# Designing a nanobody against a Bacteroidota phage protein

The target is a phage protein from Bacteroidota, and the sequence used may cover just one domain. The binding site lies mostly on helices and mixes hydrophobic, polar and charged side chains.

Target sequence: MKSNTKIKLEDAINNAEHYIEQMLLMDDKKLSKHLILFRIQMEMAYKQKNFEAYELLYEYEKQVFTAIIRKDKTLMSMKGKGD

Starting nanobody (VHH, 123 residues): QVQLQESGGGLVQAGGSLRLSCAASERISDNYAIGWFRQAPGREREFLAQITWELGLIYYAESVKDRTTISRDNAKNTVYLEMNNLNADDTGIYFCAASRSWVTTRPSDYDYWGQGTQVTVSS

Predicted structure:
């Protein structure tokens, strides 16, 4: 039986690069807000025993971390000239 | 407290489109999601779509995702629902509702509800 949460997870994975690209354009304060909101929602889902929602939210949190890592690598590449 | 008010309902011909608005009485908190539901006569409320307020993450019910668009305008404290290719089964009262829990299709998880707007699809 397919659930709405399973369909949503497939959509999140398939659209991950688009979402990550949008996050690369955000400043650090906005990225931190995204991370905080996902963690709050994961805690609520866990307390509600809504583990399908937890899995989806965890996928989004991973995408935020991926964006943060890519931003840090870009910054390090730009600084690599000895500044 | 946030109060929600739907608008944009009415009589629509089969094959046509609807565009509904859900206006909030005050700024929607960053941790909220806004969902749209509908209720046909004699039926339970049916989840259609949800958008998270701050992040703009969108979820659609599988049955309507190919013809439905949800969006938001943060400056106007408003969420929109567009649905195309309407048929008689789309007749019902359409509600917007707010939840602090994301990724939920259950009406019982929504804390605040609008009064609803009637959409009637004629042949």
């Amino acid at each position: 039986m397919k659930s709405n949460t399973k369909i949503k997870l497939e959509d999140a994975i398939n659209n991950a690069e688009h979402y990550i690209e949008q996050m690369l354009l955000m400043d650090d304060k906005k990225l931190s807000k995204h991370l905080i909101l996902f963690r709050i929602q994961m805690e609520m889902a866990y307390k509600q025993k809504n583990f399908e929602a937890y899995e989806l939210l965890y996928e989004y949190e991973k995408q935020v971390f991926t964006a943060i890592i890519r931003k840090d690598k870009t910054l390090m590449s730009m600084k690599g000239k000895g500044d | 407290q946030v109060q929600l008010q739907e608008s944009g309902g009415g009589l629509v011909q089969a094959g046509g489109s609807l565009r509904l608005s859900c206006a909030a009485s005050e700024r929607i908190s960053d941790n909220y999601a806004i969902g749209w539901f509908r209720q046909a006569p004699g039926r339970e409320r049916e989840f259609l779509a949800q958008i998270t307020w701050e992040l703009g993450l969108i979820y659609y019910a599988e049955s309507v995702k190919d013809r439905t668009t949800i969006s938001r305008d943060n400056a106007k404290n408003t969420v929109y629902l567009e649905m195309n290719n309407l048929n008689a089964d789309d007749t019902g009262i359409y509600f917007c509702a707010a939840s602090r829990s994301w990724v939920t299709t259950r009406p019982s998880d929504y804390d605040y509800w609008g009064q609803g707007t009637q959409v009637t699809v004629s042949s």

All structures and outcomes here are model predictions, and experiments might tell a different story. Residues are numbered sequentially along each chain, without an antibody numbering scheme. Edits always concern the nanobody, and target residues are identified as such. Each trial is compared with the baseline, the best design up to that point.

## 1. What do D30S and V103A do together?

Predicted binding is much weaker, and the baseline stays. D30 in CDR1 forms a salt bridge with target K33, while V103 in CDR3 rests against target A53, L56 and L57. The variant has no reliable placement. Losing the charge, shrinking the hydrophobic side chain, or both could be responsible.

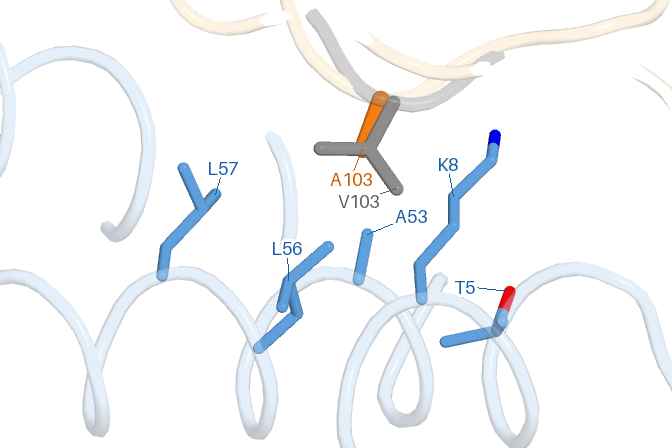
V103A, with the variant laid onto the earlier pose near target A53, L56 and L57; close-ups show old side chains in gray, new ones in orange and target residues in blue. In every panel, a dashed line is a polar contact in that particular model; the description keeps to bonds found in a majority of the models.

## 2. How does L55E fare?

This CDR2 edit is predicted to be deleterious and is dropped. L55 lies against target H34 and F38, and with glutamate the complex cannot be modelled confidently. A carboxylate probably gives up too much water beside these rings while replacing little of leucine's hydrophobic contact.

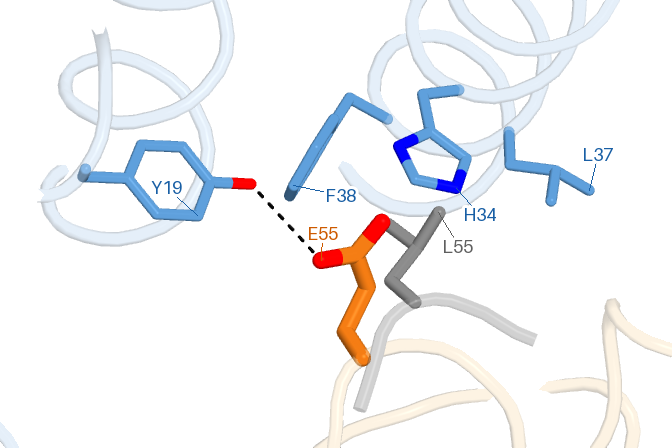
L55E near target Y19, H34, L37 and F38.

## 3. What follows from L57N with Y59K?

These CDR2 edits are predicted to diminish binding, so neither is kept. Binder L57 sits among target Y19, F38 and Y60, and Y59 leans on target K8 and L56. No dependable pose remains. Asparagine may be too polar for the aromatic patch, and lysine may be repelled by target K8.

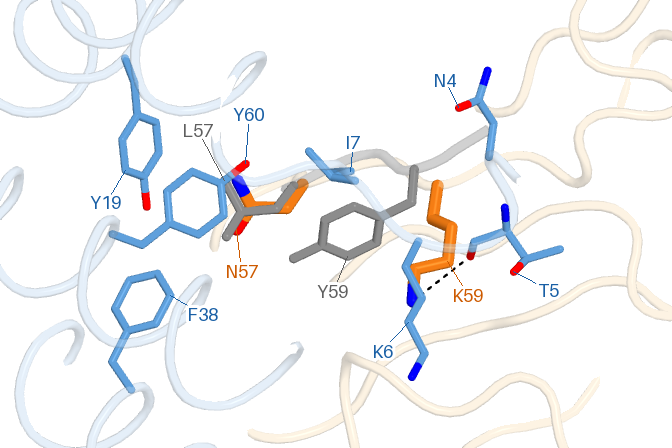
L57N and Y59K near target I7, Y19, F38 and Y60.

## 4. What happens with V103F and T105S?

Predicted binding is much stronger, and this CDR3 pair enters the baseline. F103 keeps valine's contacts with target A53, L56 and L57 and adds a backbone hydrogen bond to target N50. T105 only grazes target K8, and serine has no lasting partner.

Nearby, Y59 gains contact and a hydrogen bond with target E52, and R106 bonds to the backbone of target Q48, though W102 leaves target L37. The ring plausibly fills the hydrophobic patch better, but neither edit is tested alone.

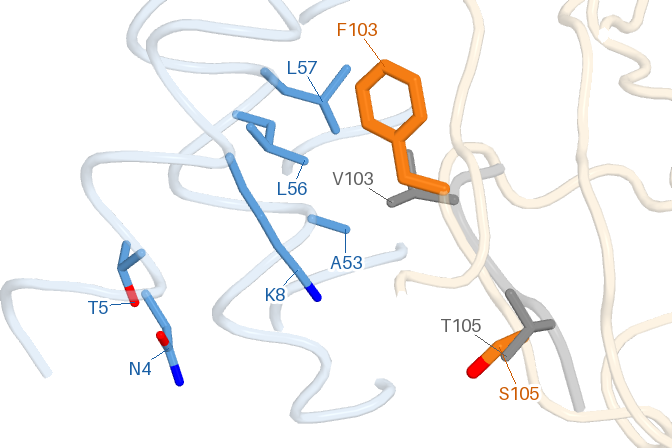
V103F and T105S near target K8, A53, L56 and L57.

## 5. What is the effect of L57P with F103M?

Predicted binding is reduced, and the baseline stands. In CDR2, proline keeps target Y60 but trades target F38 for target L57. In CDR3, methionine retains the backbone bond to target N50 but misses target L57. Y59 also loses target E52 and L56, suggesting that the pair disturbs the fit beyond the edited positions.

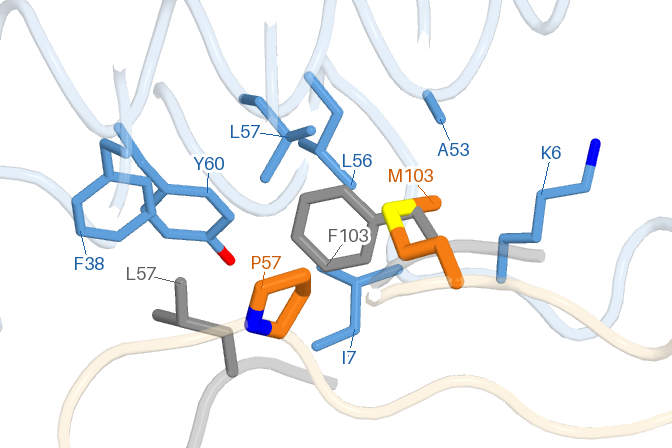
F103M and L57P near target F38, A53, L56, L57 and Y60.

## 6. What does S101A do alone?

It is predicted to be neutral and is not adopted here. This CDR3 serine hydrogen-bonds to target Q48, whereas alanine only brushes target Q41, M44 and Q48. The bond seems dispensable, perhaps because water serves the glutamine equally well.

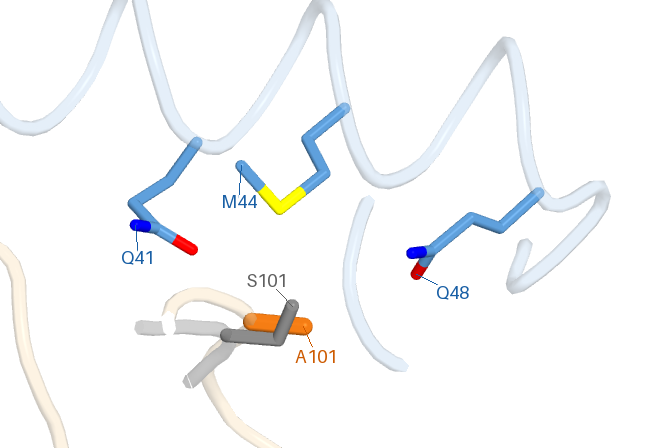
S101A near target Q41, M44 and Q48.

## 7. How do S101L and F103W fare?

This CDR3 pair is predicted to be very harmful and is discarded. Leucine exchanges the bond to target Q48 for contact with target M44. Tryptophan keeps target L56 and L57 and reaches target Y60, but loses target A53 and the backbone bond to target N50. Y59 again parts from target E52 and L56. The added bulk may push the loop out of its seat.

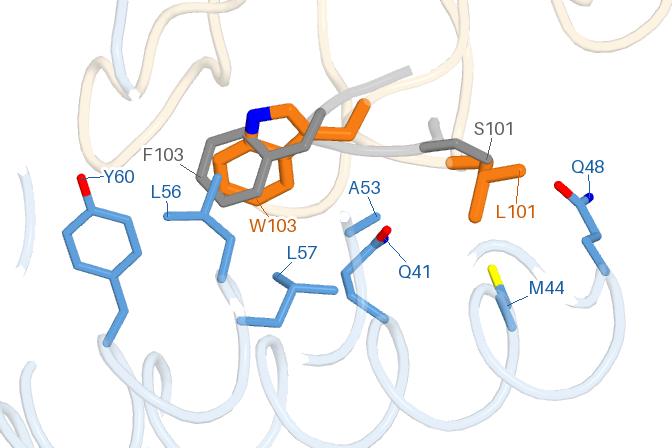
F103W and S101L near target M44, Q48, A53, L56, L57 and Y60.

## 8. What comes of N31H with S101A?

Predicted binding is improved, and both edits are carried forward. Since S101A alone is neutral, the gain points to N31H in CDR1, at least alongside alanine. The local contacts do not explain it: histidine, like asparagine, only skims target L37 and Q41, and alanine again gives up the bond to target Q48. Elsewhere, framework E62 gains a salt bridge with target K8, while R106 loses its bond to the backbone of target Q48.

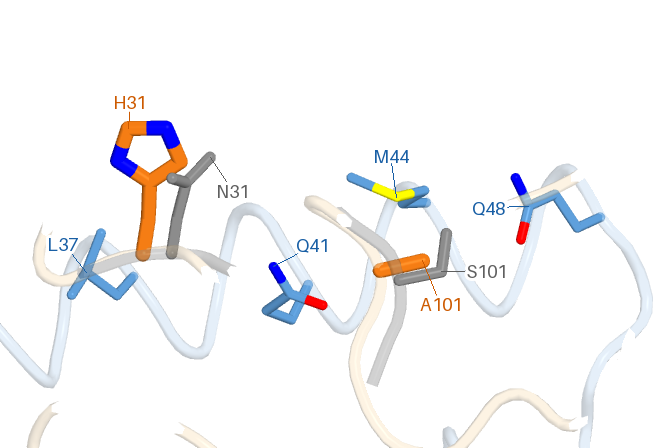
S101A and N31H near target L37, Q41, M44 and Q48.

## 9. What do Y59E and R106H do together?

They are predicted to diminish binding sharply, leaving the baseline in place. Glutamate in CDR2 forms a salt bridge with target K8 but abandons tyrosine's contacts with target E52 and L56. Histidine in CDR3 lacks the hydrogen bond R106 makes to target Q48. Framework salt bridges also vanish, from E62 to target K8 and from K65 to target D11. The new charge pair apparently cannot cover these losses.

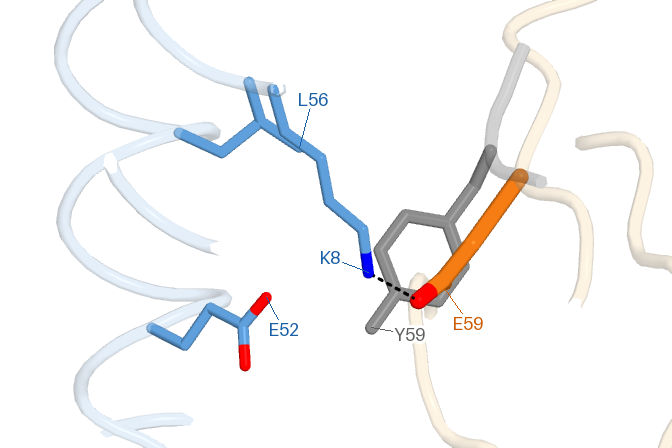
Y59E near target K8, E52 and L56.

## 10. What is the effect of I58P?

This CDR2 edit is predicted to boost binding and joins the baseline. Isoleucine is only on the fringe of target Y19 and Y60, while proline settles against target Y19. Proline rings often pair well with aromatic rings, and the restricted backbone may also help hold the loop in a suitable shape.

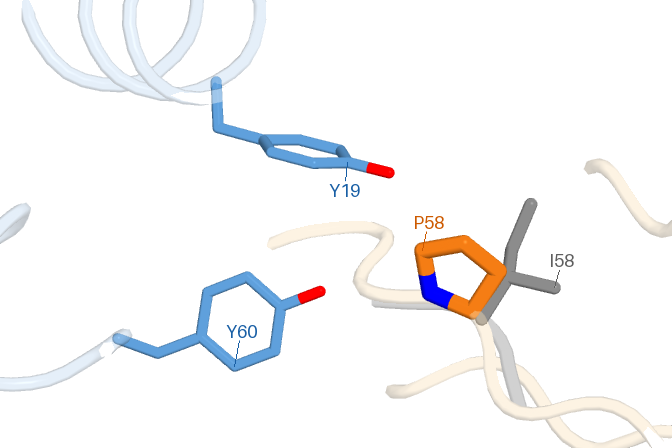
I58P near target Y19 and Y60.

## 11. What happens with Y59R and D109Q?

Predicted binding is weaker, so the pair is set aside. Arginine in CDR2 forms a salt bridge with target E52 and keeps target L56, but loses target K8. Glutamine in CDR3 turns a faint contact with target Q48 into a hydrogen bond.

Other contacts shift: binder L57 gains target M23 as L55 loses it, P58 makes a backbone bond to target Y60, and F103 loses its bond to target N50. The new polar contacts may come at the expense of overall fit.

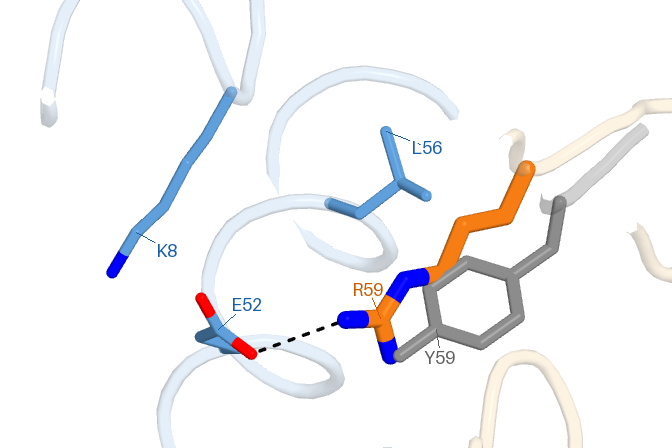
Y59R near target K8, E52 and L56.

## 12. How do D30P and Y59P fare?

Predicted binding is greatly reduced, and neither proline stays. CDR1 position 30 now only grazes target L37 with either side chain. In CDR2, P59 loses target E52 and L56 and scarcely reaches target K8. E54 also leaves target M26 and K30, and binder L57 leaves target Y19, despite some gains nearby. Removing the tyrosine is the likelier cause, though the pairing prevents certainty.

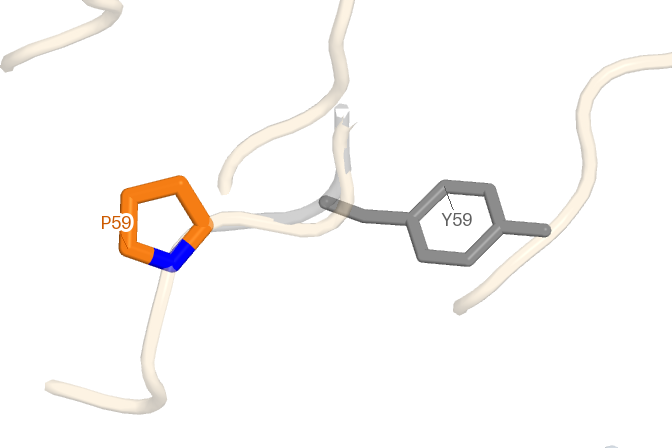
Y59P, with the old binder laid onto the new pose and no target residue close enough to draw.

## 13. What follows from D30R with W102M?

The pair is predicted to be strongly deleterious and is dropped. D30 in CDR1 has only a marginal contact with target L37. W102 in CDR3, however, lies against target F38, Q41 and L57, with a backbone bond to target Q41. The variant cannot be placed reliably. Flexible methionine may be a poor substitute for a broad ring, although the added positive charge could also contribute.

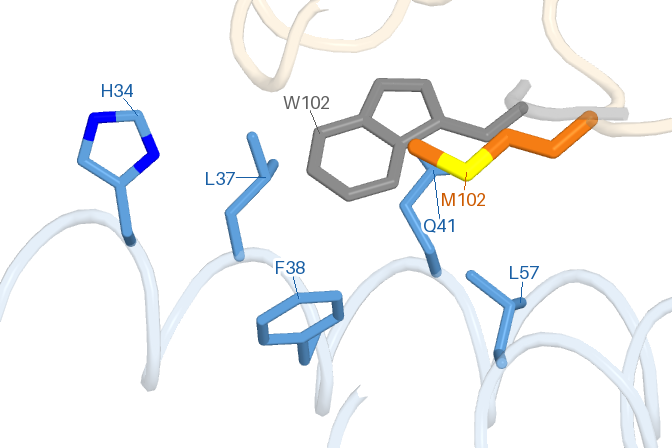
W102M near target L37, F38, Q41 and L57.

## 14. What do R106S and D109N do together?

Predicted binding is unchanged, so the baseline is retained. Within CDR3, serine loses arginine's hydrogen bond to target Q48, while asparagine makes one where aspartate hardly reaches. Either the exchange balances out or this bond matters little, as S101A also suggests.

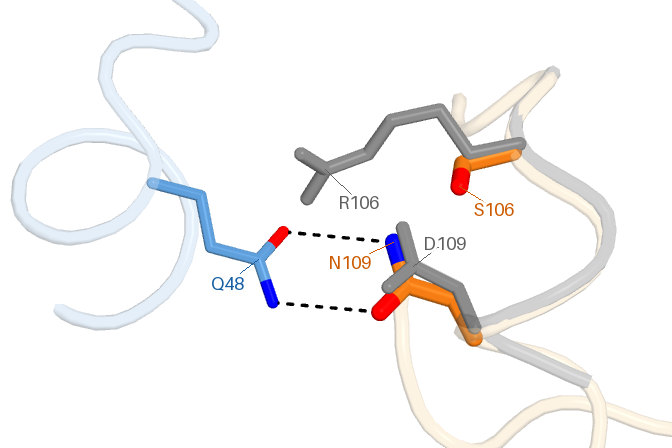
D109N and R106S near target Q48.

## 15. What comes of H31K with A101L?

Predicted binding is far weaker, and both edits are discarded. Lysine in CDR1 stays as peripheral to target L37 and Q41 as histidine. Leucine in CDR3 presses against target M44, A45 and N50, where alanine makes only light contact. Meanwhile, E54 trades target M26 and its salt bridge with target K30 for a hydrogen bond to target H34, and E62 approaches the like charge of target D11. Together with trial 7, this suggests that bulk at 101 shifts the binder, though leucine is never tested alone.

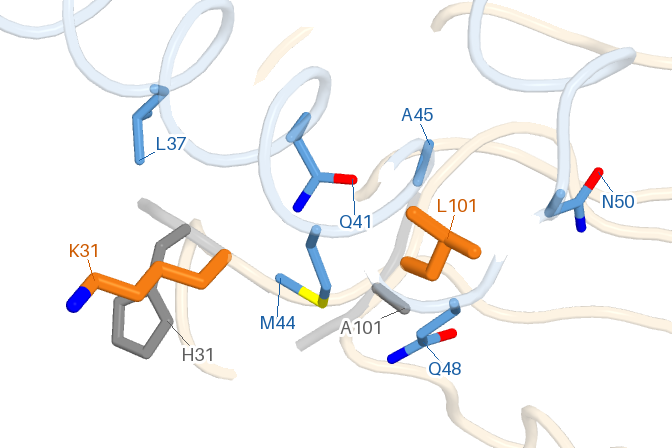
A101L and H31K near target L37, Q41, M44, A45 and N50.

## 16. How does L57W fare?

This CDR2 edit is predicted to be harmless, but without a gain it is not kept. Tryptophan extends leucine's contacts with target Y19 and Y60 to target M23, F38 and V64, and W102 regains target L37. However, L55 loses target F38 and P58 loses target Y19. The large ring may partly take over surface its neighbours already cover.

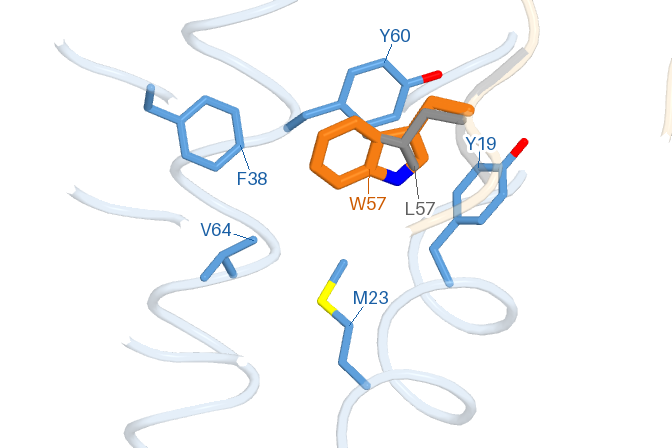
L57W near target Y19, M23, F38, Y60 and V64.

## 17. What happens with Y59T and F103P?

The pair is predicted to be highly harmful, and the baseline holds. Y59 in CDR2 spans target K8, E52 and L56, while F103 in CDR3 covers target A53, L56, L57 and Y60. Without them, no trustworthy pose emerges. The smaller side chains probably leave this surface uncovered, and proline may also distort CDR3.

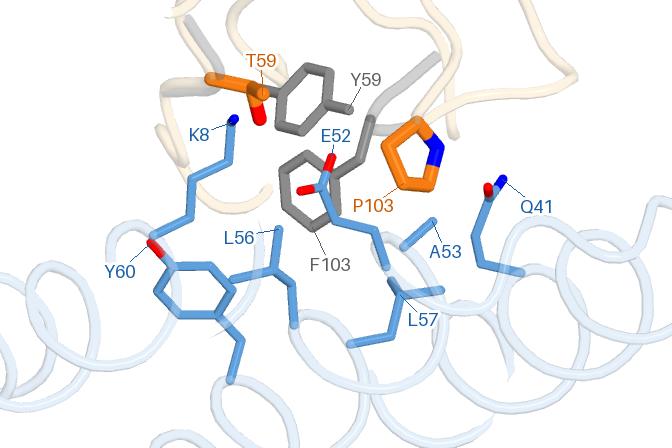
F103P and Y59T, with the variant laid onto the earlier pose near target K8, E52, A53, L56, L57 and Y60.

## 18. What is the effect of P58Y with W102F?

The combination is predicted to be neutral and is not adopted. Tyrosine in CDR2 trades contact with target Y19 for hydrogen bonds to target D11 and N15, while K65 loses its salt bridge with target D11 and E54 loses close contact with target K30. Phenylalanine in CDR3 preserves tryptophan's contacts and adds target L37. A smaller ring seems acceptable at 102, though the edits could offset each other.

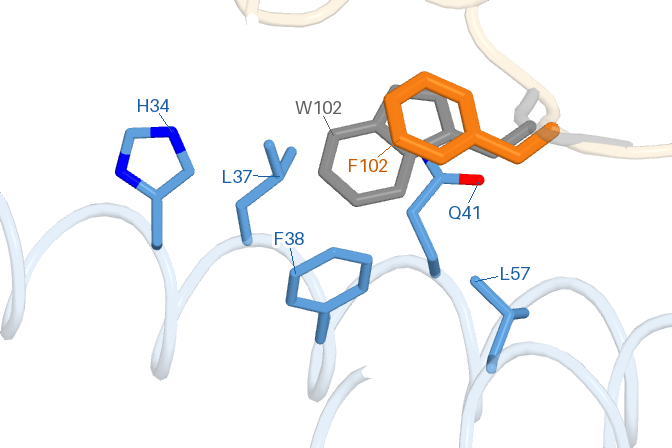
W102F near target L37, F38, Q41 and L57.

## The resulting design

The best design comes from trial 10 and carries N31H, I58P, S101A, V103F and T105S. Its predicted binding is much stronger than that of the starting nanobody, and its interface is modelled with confidence.

Final sequence: QVQLQESGGGLVQAGGSLRLSCAASERISDHYAIGWFRQAPGREREFLAQITWELGLPYYAESVKDRTTISRDNAKNTVYLEMNNLNADDTGIYFCAASRAWFTSRPSDYDYWGQGTQVTVSS

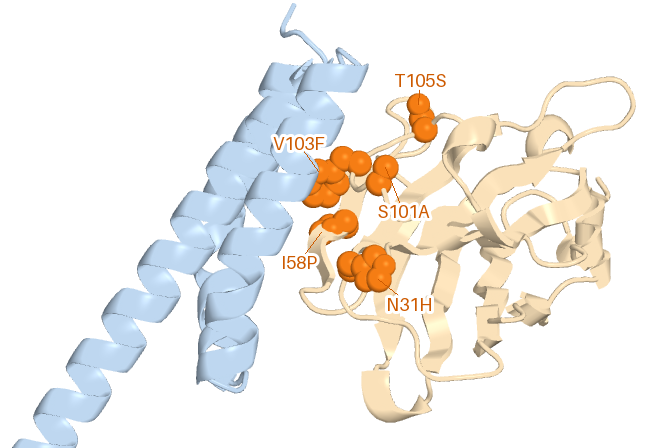
The whole final complex, with the target in pale blue, the binder in pale orange and side chains that differ from the start as orange spheres.

## What this target wants from a binder

The predictions favor a hydrophobic core shared by CDR2 and CDR3. In CDR3, that means an aromatic ring at 102 against target F38, Q41 and L57, and phenylalanine at 103 over target A53, L56, L57 and Y60. Backbone hydrogen bonds from R100 and W102 to target Q41, and from F103 to target N50, accompany these contacts.

In CDR2, they favor leucine at 55 against target M23, M26, H34 and F38, leucine or tryptophan at 57 beside target Y19 and Y60, and proline over isoleucine at 58. Tyrosine suits 59, where it combines contact with target K8 and L56 with a hydrogen bond to target E52. Every variant replacing it has weaker predicted binding, though each carries another edit.

Around the core, the favored design has histidine at 31, a small residue at 101, and salt bridges from E54 to target K30 and from K65 to target D11. Individual hydrogen bonds to target Q48 appear negotiable. The predictions argue against negative charge at 55 and, less firmly because the edits are paired, against asparagine or proline at 57, bulk at 101, and giving up the rings at 59, 102 or 103.